Interviewer: The target is a CENP-V/GFA domain-containing protein from Alphaproteobacteria: MKRLAQCHCGSLRAKTSGDPLMVSLCHWRDCQRSTGAVAGSGAVFEKAEVTTEGKWKLFERAGADGRKVRFHFCPNCGTSLYWEGDFNPNLRIVAVGAFADPTFPAPLVSVYERSRHDWLQLPDGMARAQRGLVSLAATVDDRPLGERMR

The starting design is a 92-residue minibinder: GRKMRLLQILSQKILDIFEIVADNKGEDEKIKKLVKQIDELIEENKKDYKEIKKEYNSIKFFIQVIEEKIEEVGNEKQKELLQILKELLKKV

Co-folded model of the target and the binder:
Amino acid sequence: MKRLAQCHCGSLRAKTSGDPLMVSLCHWRDCQRSTGAVAGSGAVFEKAEVTTEGKWKLFERAGADGRKVRFHFCPNCGTSLYWEGDFNPNLRIVAVGAFADPTFPAPLVSVYERSRHDWLQLPDGMARAQRGLVSLAATVDDRPLGERMR
Amino acid sequence: GRKMRLLQILSQKILDIFEIVADNKGEDEKIKKLVKQIDELIEENKKDYKEIKKEYNSIKFFIQVIEEKIEEVGNEKQKELLQILKELLKKV
């Protein structure tokens, strides 16, 4: 199956092959800030399953475990479309909302539940964690970017 | 359906293991119990889990994450338990 994700204006696009390895819903405060939404949702693909087109700019920050995460955003409209991290350089994560497809596969897991909005109820059966999937090292600093030691 | 429910149950047990590893409080017996529960769940539903592996990429993703955690964990008992979990997931 092939799917298209794009930025708000359409100039930055990501074409995906097959179903994602994983879809997650992320309540980490940095996921909320980076998307401007009450929660972020990423679809994880191997890089070979994602072809990108259009101009982008890069925003790089440390993730919760200190490893770098690189966000590719549209320089015209600002949408952050896909990101990659040093955690696993063969993976590419595409913003689920950028598919604008209500039939897109649902999240299997909900992570960073410690900062989920109380009023945001999730379907029964979804697996839940207080921390993130890739940042579960024992001594992870999971504070938002602006609150970490400088 | 039944296969999705089984995947959700498996996913929750794997996430519980990840949380215990992240706490790093020497709670290896809790991890051992969860690994045993996953083994029993897979054996009791073997046909369904074989089909889950064919239909859903999430098993492949969890194996990849487990590999990363094995390299990050300093506790040798936890490494052993995570290796056992990895092999269980590969068998389905």

How does it sit?

Designer: Structures here are computed, not measured, and each mutation's effect is inferred from how a prediction model scores the interface. Binder helix 1 lies along the target's strand at Ala127 to Ala129 and the loop beyond, through Arg131 to Leu136. Helix 4 covers the target's Leu21, Met22 and Val44, with salt bridges to its Glu46 and Arg67. The best design so far is the template for each round.

Interviewer: What do Leu7 to Asp and Phe62 to Leu do in round one?

Designer: Leu7 rests against the target's Leu108, and Phe62 against its Met22. The pair is inferior by the score, so the start remains the template. Leu62 still meets Met22, but Asp7 only grazes Leu108. A charge beside that leucine probably costs something, though the smaller side chain at 62 may too.

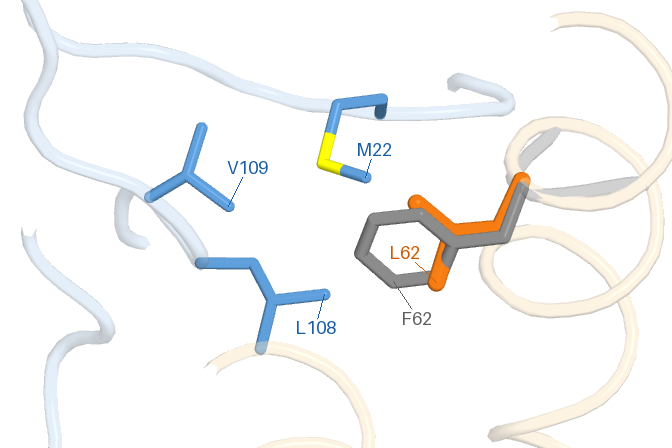
Phe62 to Leu near the target's Met22, Leu108 and Val109, with the old side chain gray, the new one orange and target residues blue. These views use one predicted model apiece and draw its polar contacts as dashes; the discussion ignores those that don't recur across predictions.

Interviewer: And Glu19 to Arg with Val21 to Tyr?

Designer: Glu19 hydrogen-bonds to the target backbone at Gln130 and Arg131 and pairs with Arg131's charge; Val21 just brushes the target's Leu136. The score rates this far inferior, and no reliable binding position emerges. Arginine could repel Arg131 and cannot accept those hydrogen bonds, but the tyrosine may share the blame.

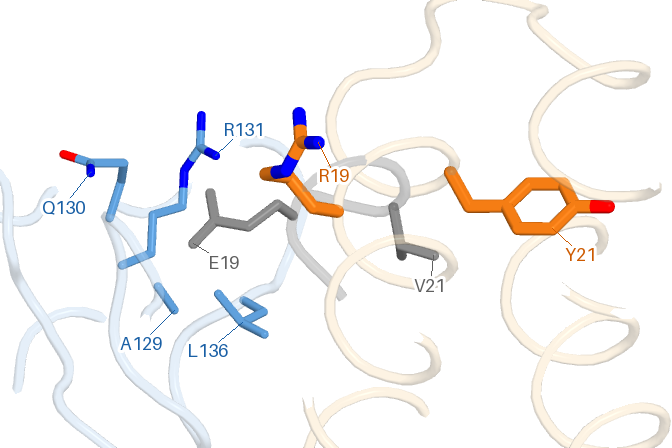
Glu19 to Arg and Val21 to Tyr, overlaid on the earlier pose near the target's Gln130, Arg131 and Leu136.

Interviewer: What about Glu68 to Met?

Designer: Glu68, on helix 4, forms a salt bridge with the target's Arg67 and leans on its Phe87. Methionine comes out far inferior. It touches Phe87 and Asn88 but cannot pair with Arg67, and the binder's Glu19 loses its own salt bridge. This spot seems to prefer an acid.

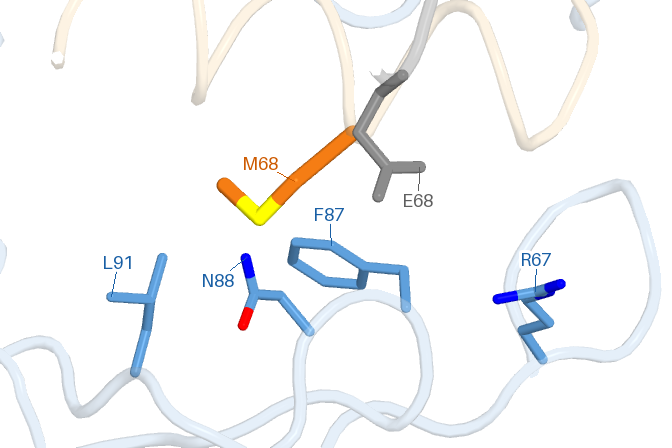
Glu68 to Met beside the target's Arg67, Phe87 and Asn88.

Interviewer: How does Phe18 to Trp fare?

Designer: Phe18, on helix 1, lies against the target's Leu136. By the score, tryptophan is far inferior. The model cannot place the binder confidently, perhaps because the larger ring crowds that loop.

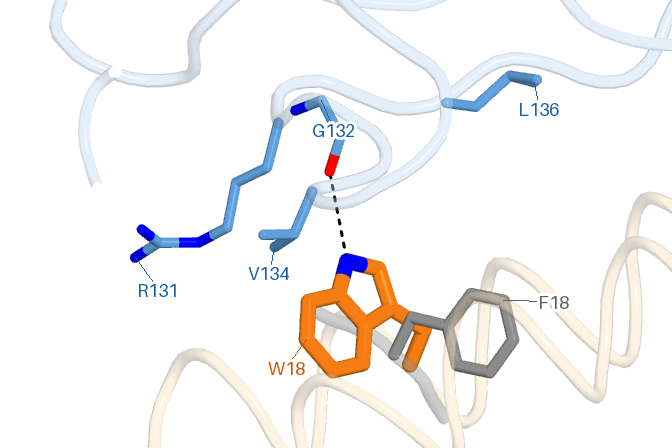
Phe18 to Trp near the target's Arg131, Val134 and Leu136.

Interviewer: Next come Glu19 to Met and Val21 to Thr.

Designer: Again these replace the glutamate holding the target's Gln130 and Arg131, and the valine skimming its Leu136. The result is far inferior, with no dependable pose. Methionine lacks an oxygen to accept the backbone hydrogen bonds, a plausible cause, though the threonine's effect cannot be separated out.

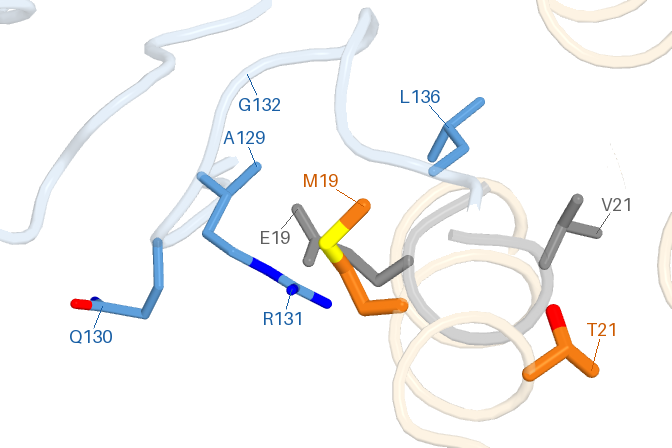
Glu19 to Met and Val21 to Thr near the target's Gln130, Arg131 and Leu136.

Interviewer: And Gln64 to Met?

Designer: Gln64, on helix 4, makes only glancing contact with the target's Leu21, Glu46 and Leu91. This mutation scores as superior and enters the template. Met64 settles against Leu91, where a flexible nonpolar chain likely suits the leucine better than an amide does.

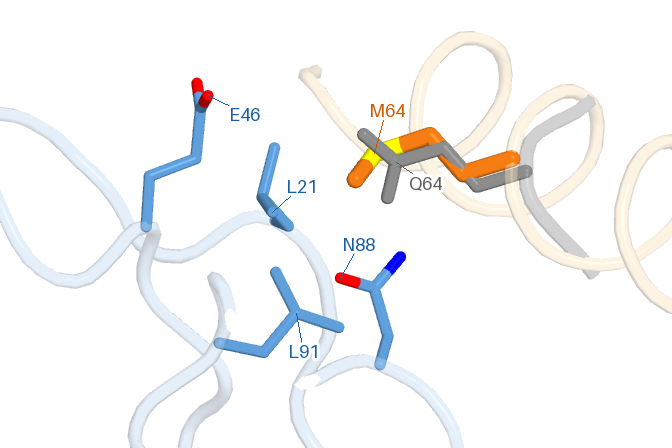
Gln64 to Met among the target's Leu21, Glu46 and Leu91.

Interviewer: What happens with Phe62 to Tyr?

Designer: Phe62 sits on the target's Met22. The score is about level, so phenylalanine stays. Tyrosine keeps that contact, and its hydroxyl apparently adds little.

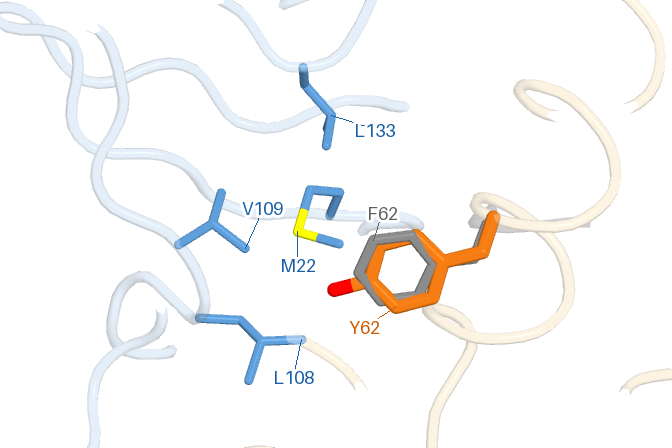
Phe62 to Tyr near the target's Met22, Val109 and Leu133.

Interviewer: Lys60 to Glu, together with Glu72 to Pro?

Designer: Lys60 pairs with the target's Glu46, while Glu72 pairs with its Arg67 and touches its Leu136. The variant is inferior by the score and is dropped. Neither new residue keeps a stable target contact. Losing two salt bridges may explain it, and proline could also distort helix 4.

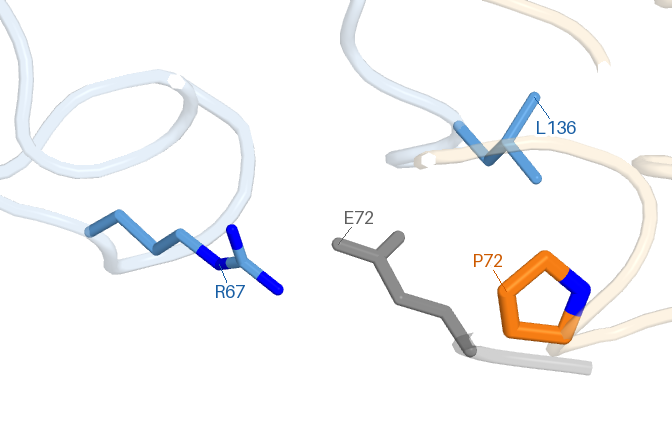
Glu72 to Pro near the target's Arg67 and Leu136.

Interviewer: How about Gln8 to Ser and Lys69 to Arg?

Designer: Gln8 lies against the target's Gly125, and in this template Lys69 skims the target loop from Leu133 to Leu136. Together they rank far inferior. Ser8 hydrogen-bonds to Gly125's backbone and Arg69 reaches the target's Val134 and Ala137, but it also approaches the positive Arg67. Helix 1 meanwhile loses contacts with the target's Leu108 and Val109. Repulsion and those losses may outweigh the gains.

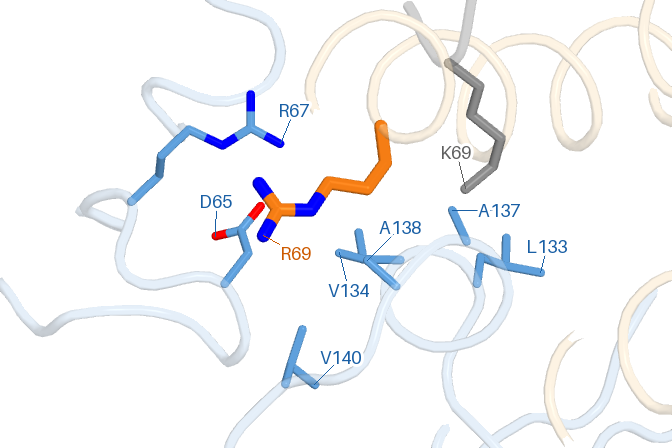
Lys69 to Arg near the target's Arg67, Val134 and Ala137.

Interviewer: And Gln12 to Arg with Ala22 to Lys?

Designer: Gln12 touches the target's Ala127 and hydrogen-bonds to its Arg128 backbone; Ala22 tucks against its Arg131 and Leu136. The score puts this far inferior to the template, and the binder's placement becomes uncertain. Both mutations bring long, positive side chains near target arginines, so crowding or repulsion at either is plausible.

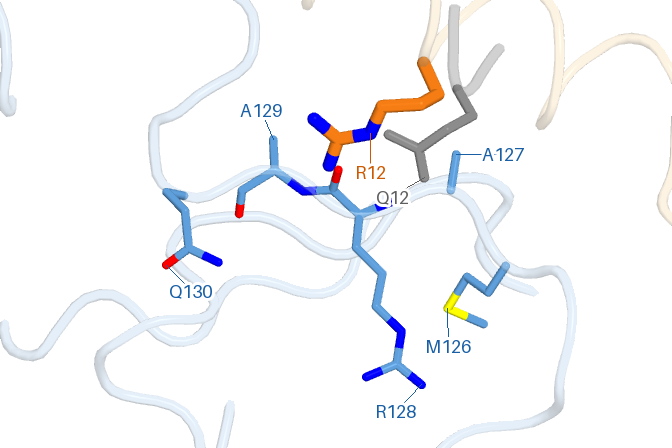
Gln12 to Arg, overlaid on the earlier pose beside the target's Ala127, Arg128 and Ala129.

Interviewer: What of Glu19 to Gln with Val65 to Ile?

Designer: Glu19 holds the target backbone at Gln130 and Arg131, and Val65 contacts the target's Phe87 and Val134. The score hardly moves, and neither is kept. Ile65 retains only Val134, while Gln19 preserves both backbone hydrogen bonds. That suggests accepting those bonds matters more at 19 than carrying a charge.

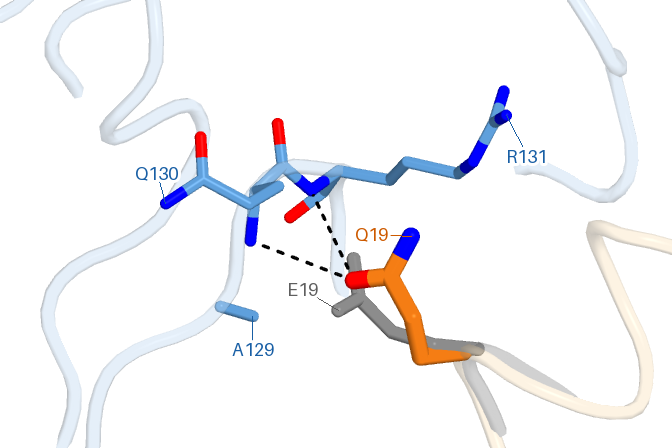
Glu19 to Gln beside the target's Ala129, Gln130 and Arg131.

Interviewer: And Phe61 to Tyr?

Designer: Phe61 nestles among the target's Leu21, Met22, Val44 and Leu133. Tyrosine proves far inferior by the score. It gains the target's Leu91 but loses Leu21 and Leu133. This nonpolar pocket probably accommodates a hydroxyl poorly, unlike the surroundings of position 62.

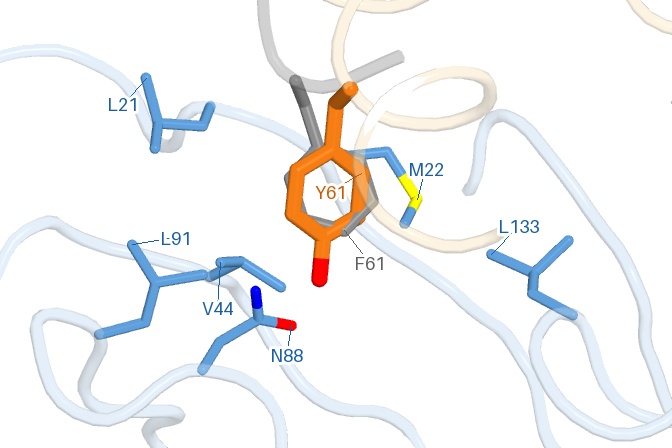
Phe61 to Tyr among the target's Leu21, Met22, Val44, Leu91 and Leu133.

Interviewer: Then Asn57 to Lys and Glu68 to Asp?

Designer: Asn57 hydrogen-bonds to the backbone of the target's Asp19 and touches its Leu21. In this template, Glu68 contacts only the target's Phe87. The pair is superior by the score and becomes the new template. Lys57 keeps both contacts and adds a salt bridge to the target's Glu49, while Asp68 stays on Phe87 and pairs with Arg67. The binder's Phe61 also reaches Leu91, and its Met64 reaches Leu21. Better charge matching likely helps, though neither mutation can be credited alone.

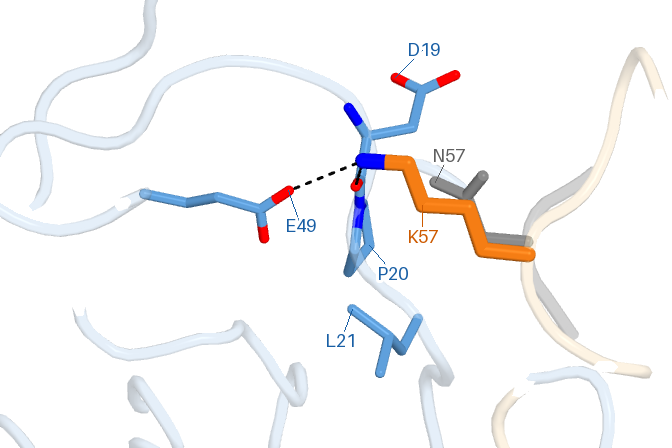
Asn57 to Lys near the target's Asp19, Leu21 and Glu49.

Interviewer: What does Glu19 to Asp do?

Designer: Here Glu19 has both its backbone hydrogen bonds and its salt bridge with the target's Arg131. Aspartate scores about the same, so glutamate remains. The shorter chain loses the salt bridge but keeps the hydrogen bonds, which again appear to be what counts.

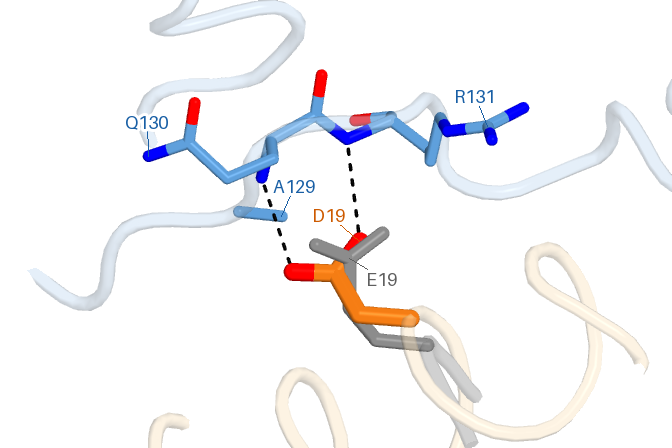
Glu19 to Asp beside the target's Ala129, Gln130 and Arg131.

Interviewer: And the binder's Lys46 to Phe?

Designer: Lys46, on helix 3, has no lasting contact with the target. The score is essentially unchanged, and so is the template. Phenylalanine makes no steady contact either, presumably being too far away.

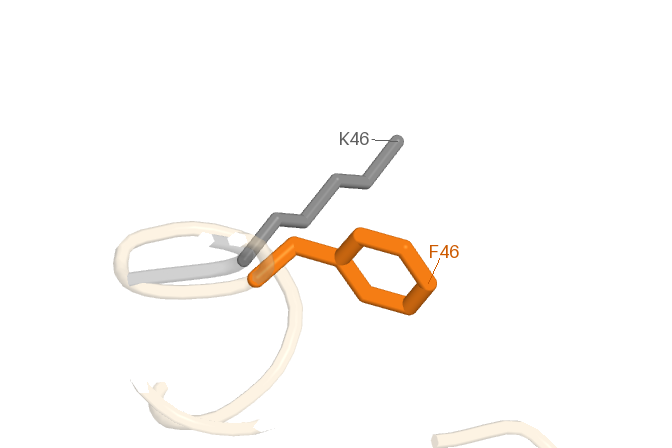
Lys46 to Phe, with no target residue close enough to draw.

Interviewer: How about Ser58 to Ala?

Designer: Ser58 makes a backbone-to-backbone hydrogen bond with the target's Leu21. Alanine is comparable by the score and is not adopted. The bond survives, as expected for one that needs no side chain.

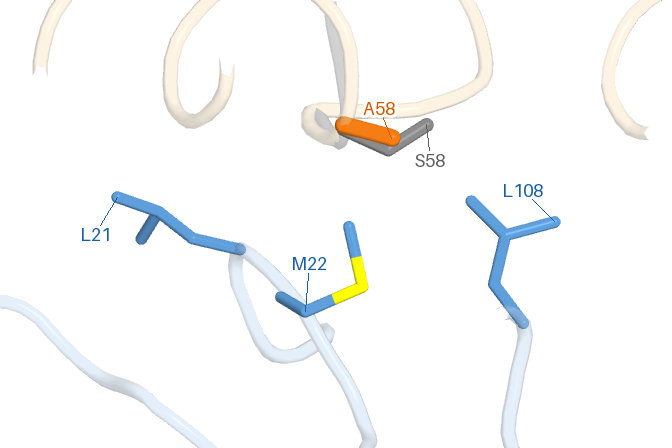
Ser58 to Ala near the target's Leu21, Met22 and Leu108.

Interviewer: Which design ends up best?

Designer: The one carrying Gln64 to Met, Asn57 to Lys and Glu68 to Asp. It is far superior to the start by the score, with a confidently predicted interface.

Its sequence is: GRKMRLLQILSQKILDIFEIVADNKGEDEKIKKLVKQIDELIEENKKDYKEIKKEYKSIKFFIMVIEDKIEEVGNEKQKELLQILKELLKKV

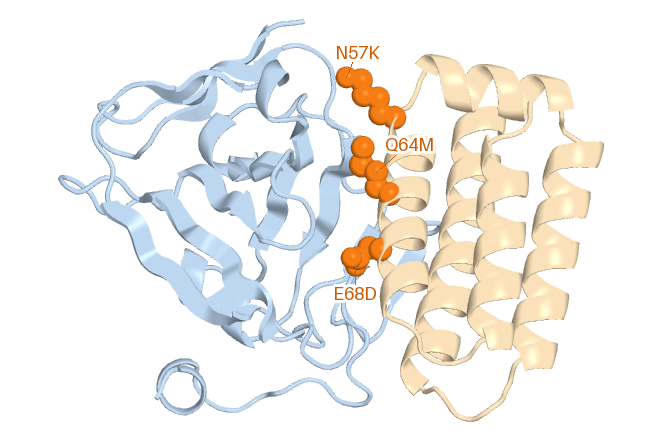
The final complex, target pale blue and binder pale orange, with the side chains at Lys57, Met64 and Asp68 as orange spheres.

Interviewer: So what does this target want from a binder?

Designer: The predictions favor a nonpolar center on helix 4, with Phe61 in the pocket around the target's Met22 and Val44, Met64 on its Leu21 and Leu91, and phenylalanine or tyrosine at 62. Around that center they favor matched charges: lysines at 57 and 60 facing the target's Glu49 and Glu46, and an acid at 68 facing its Arg67.

On helix 1, they favor a hydrogen-bond acceptor at 19, whether glutamate, aspartate or glutamine, for the target backbone at Gln130 and Arg131. The best design also keeps Leu7 and Leu15 on the target's Leu108 and Val109, Gln12 bonded to its Arg128 backbone, and a small Ala22.

They argue against tyrosine at 61, tryptophan at 18 and methionine at 68. Less certainly, since these come in pairs, they discourage aspartate at 7, proline at 72 and long positive side chains reaching toward the target's arginines.